User: The target is LSm5, a U6 snRNA-associated Sm-like protein: MASTQSNPSTLLPLELVDKCIGSRIWVIMKSDKEIVGTLTGFDDYVNMVLEDVTEIEYTSEGKRVTKMQQILLNGNHITMLVPGGEGPDV

The starting minibinder is: SRLLRLIDLLENYLDAAEEVDPRYRKPANELRKELRKLRKLVKKKGDSLDAYPFLRSIARSIAKKIPDPEDVDAEALKKNGKIILFPDDLYSR

Predicted complex (target, then binder):
Amino acid sequence: MASTQSNPSTLLPLELVDKCIGSRIWVIMKSDKEIVGTLTGFDDYVNMVLEDVTEIEYTSEGKRVTKMQQILLNGNHITMLVPGGEGPDV
Amino acid sequence: SRLLRLIDLLENYLDAAEEVDPRYRKPANELRKELRKLRKLVKKKGDSLDAYPFLRSIARSIAKKIPDPEDVDAEALKKNGKIILFPDDLYSR
């Protein structure tokens, strides 16, 4: 269903991200952060809305865990995304 | 260990890519060498702050050298779970 693709040089497989809507995902950021949450939507710029979120930040002083009800993630700050990932136990 | 799990997922992605298209064999072998180095580091030091930059660097190299073709992602999903690698330039041009 990708008959109208306009620019192959910007290939992020948004079709694969779309299949994750409604599912828990484990996100590895470019920084020392990991995010686990339920993907509820995203736009063409890969601004992603996650709900029921656990954020893990790794610092020199240790791991910092923050719980949030909803966040907006910028796709430019993401290294990889693991659909159905469990993430950290906290 | 979470890093060991991520390393396994990246190795599975490389295995799937090589199975789908033999042209990825050489870059996959090079990247497997890097994953082995990272695995040794994680086994020695655990999920340390030193290991995460190495993991991210390897993931970026995989995304650059083994572009995300439909066949590779579909094969990885069937066998070993799926990982979606983001390029550094989400919107270049």

Where do they meet?

Expert: Binder helices 1 and 3 cover target W26, I28, M80 and the polar stretch from K30 to E34. A short binder strand pairs with target T79 and L81, and the tail reaches target Y45. All structures and outcomes here are computed, with no experimental confirmation. Each mutant is compared with the parent sequence, the best design so far, which stays unless a mutant overtakes it.

User: What happens with R5K and A59F in the binder?

Expert: R5 grazes target W26, and A59 grazes target T79 and M80. Predicted binding is far weaker, and the model cannot place the mutant reliably. Phenylalanine may be too bulky there, but either replacement could be responsible.

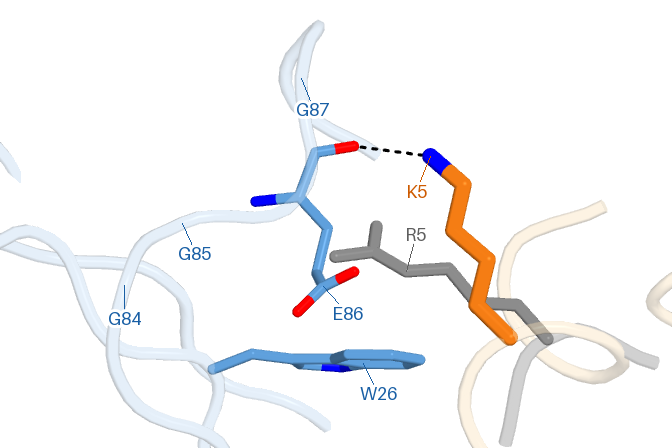
R5K near target W26 and E86, with the old side chain gray, the new one orange and target residues blue. The close-ups each come from a single predicted structure, whose polar contacts are dashed; a bond that most other predictions lack is treated as absent in the text.

User: How about R2Y with I84E?

Expert: R2 lies against target W26, salt-bridges to E34 and hydrogen-bonds to Y58. Strand residue I84 nestles among target P13, L16, V17 and L81. The mutant comes out far behind in the prediction, with no dependable binding arrangement. Putting a charge among hydrophobic residues is probably costly, as losing the salt bridge may be.

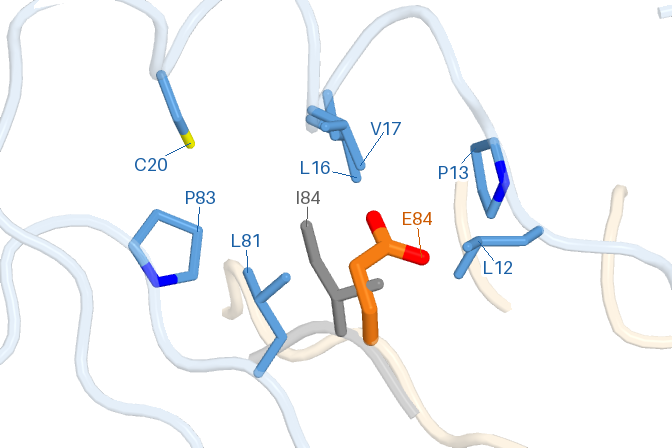
I84E with target P13, L16, V17 and L81.

User: What does D68N do?

Expert: D68, in a loop, has no lasting target contact. Predicted binding is essentially unchanged. Asparagine only brushes target S9, so the charge seems dispensable here.

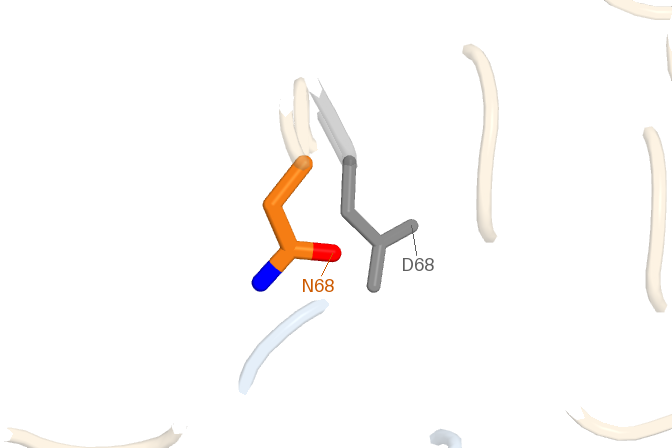
D68N, with the old binder overlaid on the new pose and no target residue close enough to draw.

User: And R56K with L77M?

Expert: R56, on helix 3, hydrogen-bonds to the backbone of target K30 and S31, salt-bridges to D32 and touches T79. L77, on helix 4, makes no regular contact. Predicted binding is stronger, and both enter the parent sequence. K56 loses the salt bridge here but adds a backbone hydrogen bond to target M29, while M77 skims target L16. Lysine's compact charged tip may suit those backbone carbonyls, though neither replacement is isolated.

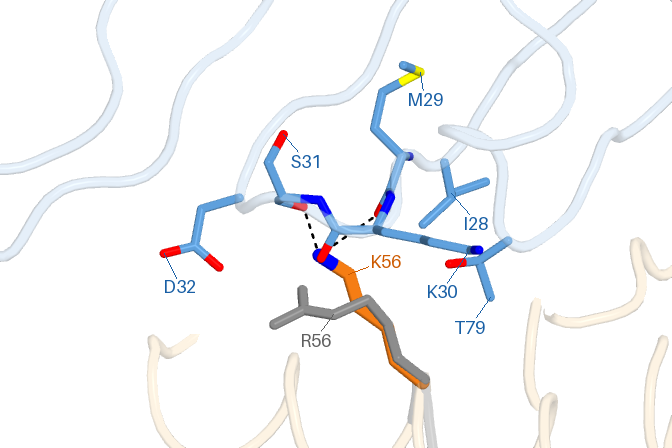
R56K with target M29, K30, S31, D32 and T79.

User: What about K82G?

Expert: Loop residue K82 rests on target P83. The mutant comes out about level in the prediction. Glycine hardly reaches target V82 and P83, suggesting the lysine contributes little.

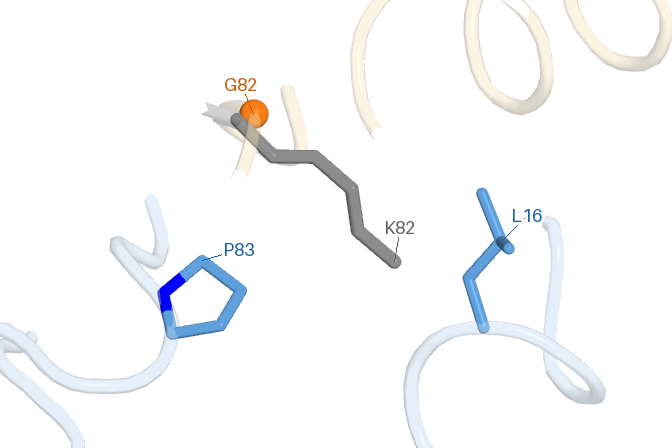
K82G with target L16 and P83.

User: How do R2N and F86L fare together?

Expert: R2 touches target W26 and P88 and pairs with E34. Strand residue F86 sits among target L12, V46, G75, I78, T79 and L81. Predicted binding is weaker. N2 keeps the packing without the salt bridge. L86 keeps its backbone hydrogen bond to target T79 but packs only against P13 and I78, so it probably underfills the pocket. Either loss could matter.

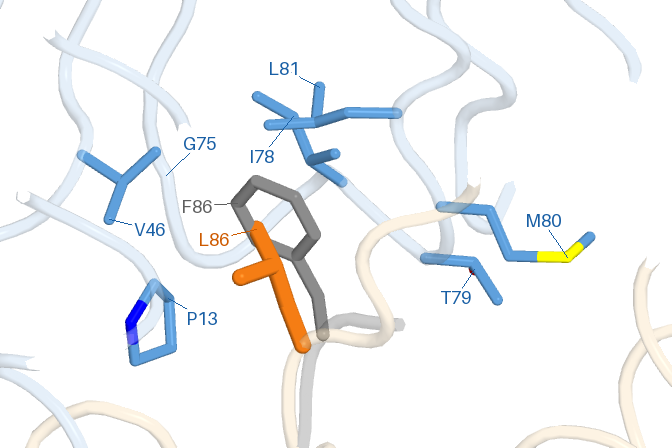
F86L with target P13, V46, G75, I78 and L81.

User: What does A74V change?

Expert: A74, on helix 4, has no consistent target contact. This mutant comes out far ahead in the prediction and becomes the parent sequence. Valine leans on target K19, and binder K78 now hydrogen-bonds to target S23 and touches G84, although binder D73 leaves target L16. The larger nonpolar group likely meets the lysine's hydrocarbon stem and seats the helix.

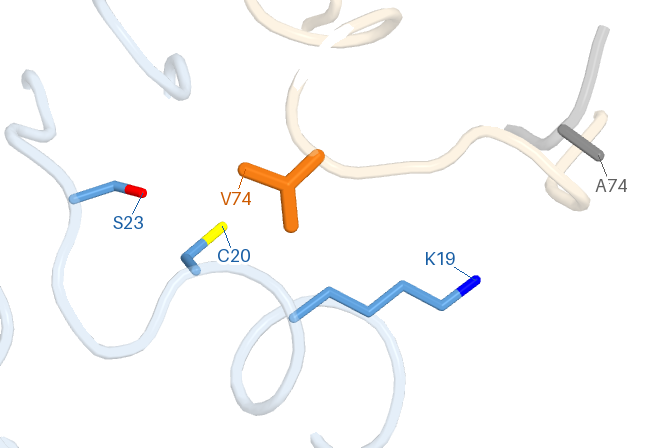
A74V with target K19, C20 and S23, the old binder overlaid on the new pose.

User: What if F86L comes with K78R?

Expert: K78 has those contacts with target S23 and G84, and F86 fills the pocket around target V46, I78 and L81. Predicted binding is much weaker. R78 scarcely reaches its partners, and L86 packs only against target V46 and I78. Both leucine mutants thin out the pocket contacts, which suggests a preference for the aromatic ring, though each carries a second replacement.

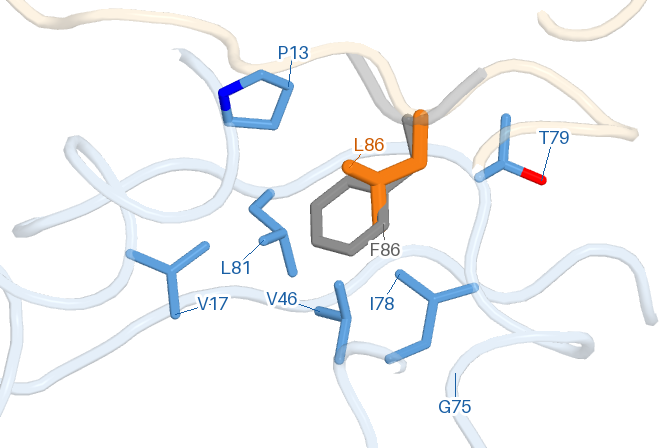
F86L with target V46, G75, I78, T79 and L81.

User: And M77H?

Expert: M77 now lies against target P83. The mutant falls behind in the prediction. Histidine touches target L16 instead and the binder shifts, with its R2 losing target W26, E34 and Y58 while pairing with D89. A rigid, polar ring may fit less readily than a flexible, nonpolar chain.

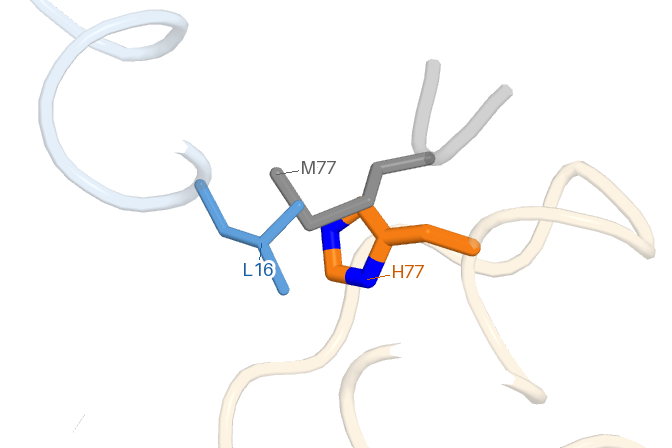
M77H with target L16, the old binder overlaid on the new pose.

User: What comes of A59S?

Expert: A59, on helix 3, contacts target M80. Predicted binding becomes far weaker. Serine still touches M80, but binder M77 and K78 lose their hold on target P83, S23 and G84. A hydroxyl may be unwelcome beside the methionine, though the contacts do not explain so large an effect.

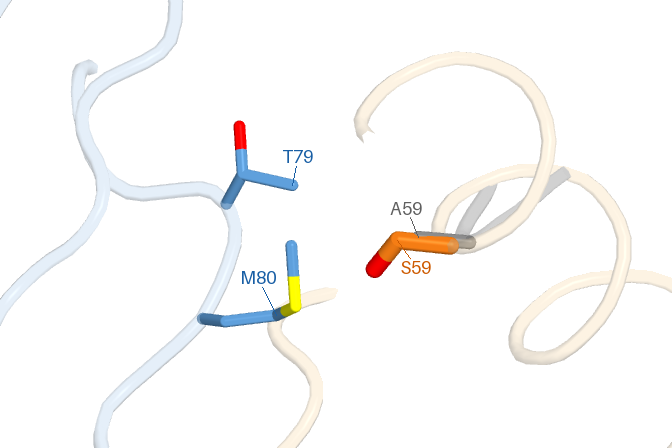
A59S with target T79 and M80.

User: How about L85Q with R93M?

Expert: Strand residue L85 also meets target M80, while terminal R93 has no stable contact. The prediction puts this mutant far behind and leaves its placement uncertain. Polar glutamine against M80 is the likelier cause, though R93M cannot be excluded.

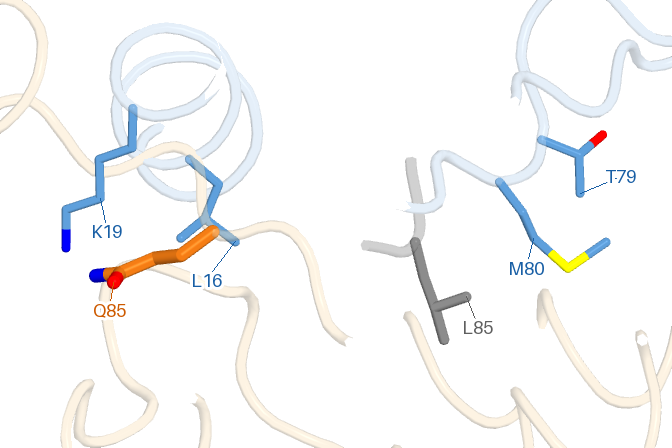
L85Q with target L16, K19, T79 and M80, the mutant overlaid on the parent's pose.

User: What about P53R and I83V?

Expert: P53, on helix 3, has no persistent contact, and I83, just before the strand, touches target M80 and V82. The mutant comes out ahead in the prediction, and both replacements join the parent sequence. R53 salt-bridges to target D32, and V83 keeps only M80. Binder L6 and L10 also reach target M80, and binder Y52 reaches target I28. The new charge pair may help, or the smaller valine may let helix 1 settle closer.

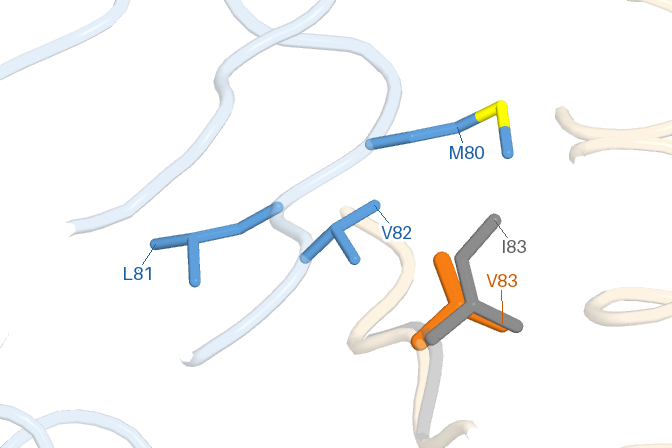
I83V with target M80, L81 and V82.

User: And D68I with Y91R?

Expert: D68 now rests against target P13 and L16. Tail residue Y91 lies on target Y45 and hydrogen-bonds to its backbone. Here predicted binding is much weaker. I68 keeps only P13, and R91 leaves Y45, just grazing target S6 and L11. Losing the aromatic packing plausibly hurts, but D68I may share responsibility.

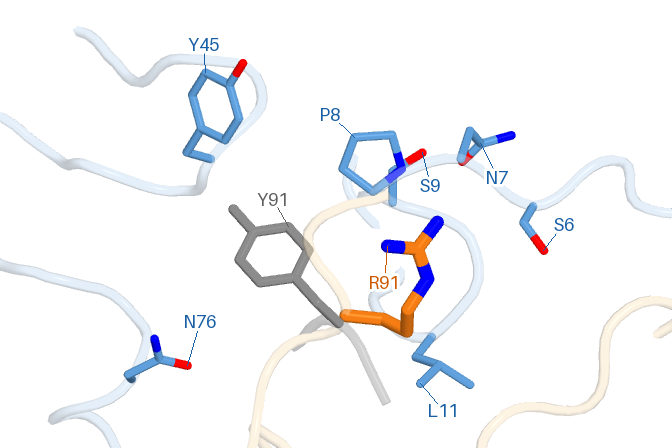
Y91R with target S6, L11, Y45 and N76.

User: What does V74D do?

Expert: V74 sits against target K19. In the prediction, the mutant comes out behind. Aspartate forms a salt bridge with K19, but binder M77 loses target K19 and P83, and binder K78 loses target S23. An exposed charge pair apparently steadies helix 4 less well than valine's nonpolar packing.

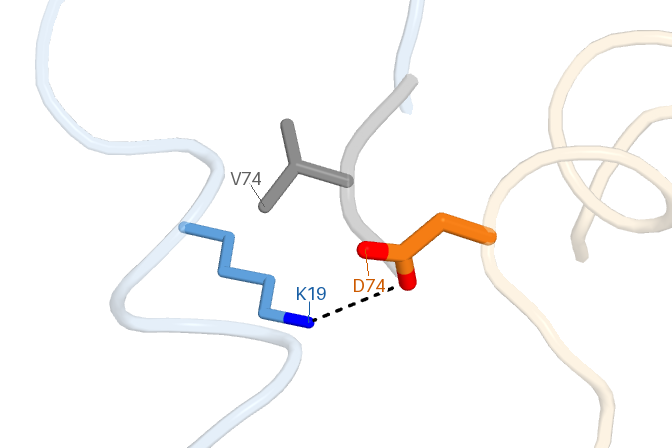
V74D with target K19, the old binder overlaid on the new pose.

User: How does A76T with Y91F fare?

Expert: A76, on helix 4, has no regular target contact, and Y91 holds target Y45. Predicted binding stays about the same. T76 makes no steady contact either, while F91 trades Y45 for target V46, G75 and N76. The ring's new packing may compensate for the lost hydrogen bond.

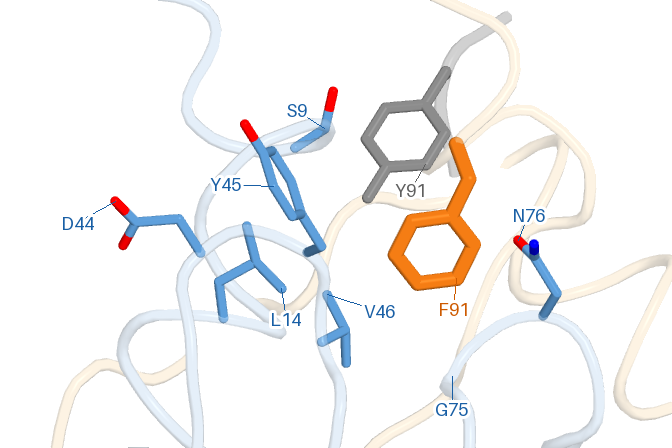
Y91F with target Y45, V46, G75 and N76.

User: And R5T with V83M?

Expert: R5, on helix 1, touches target W26, and V83 touches target M80. Predicted binding is weaker. Both new residues keep those partners, but binder R2 loses target Y58 and binder L6 loses target M80. Methionine may crowd helix 1, although threonine's effect cannot be separated.

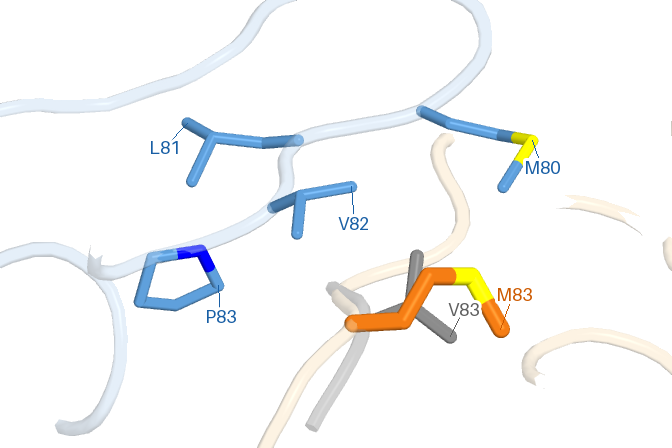
V83M with target M80, L81, V82 and P83.

User: Which design is best overall?

Expert: The parent sequence carrying P53R, R56K, A74V, L77M and I83V comes out far ahead of the start, with a confidently predicted interface: SRLLRLIDLLENYLDAAEEVDPRYRKPANELRKELRKLRKLVKKKGDSLDAYRFLKSIARSIAKKIPDPEDVDVEAMKKNGKVILFPDDLYSR

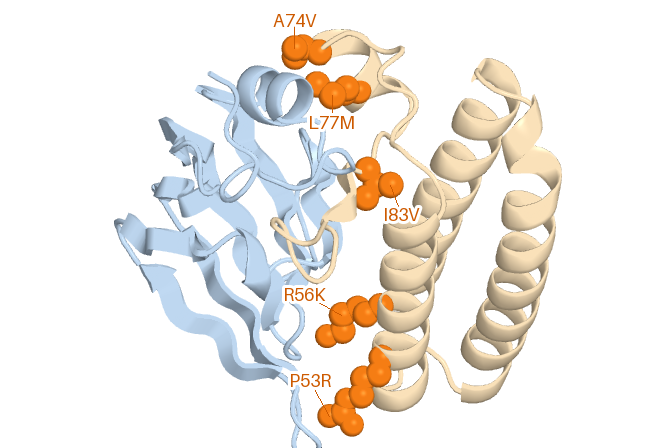
The final complex, with the target pale blue, the binder pale orange and side chains that differ from the start as orange spheres.

User: What does this target want from a binder?

Expert: The predictions favor a strand paired with target T79 and L81, with binder I84 against target P13 and L16 and an aromatic F86 in the pocket beside target I78. Target M80 suits nonpolar neighbors: binder L6, L10, L55 and L85, a small A59 and a compact V83. On helix 4, the predictions favor valine at 74 against target K19, the clearest single gain, alongside M77 and K78.

At the polar edge, they favor positive side chains: binder R2 for target E34, R53 for target D32, and K56 for the backbone of target M29 to S31. Binder position 91 appears to accept either tyrosine or phenylalanine.

The clearest replacements to avoid are serine at 59, aspartate at 74 and histidine at 77. Polar residues at 84 or 85, leucine at 86, arginine at 91 and loss of R2 also look unfavorable, though that evidence comes only from paired replacements.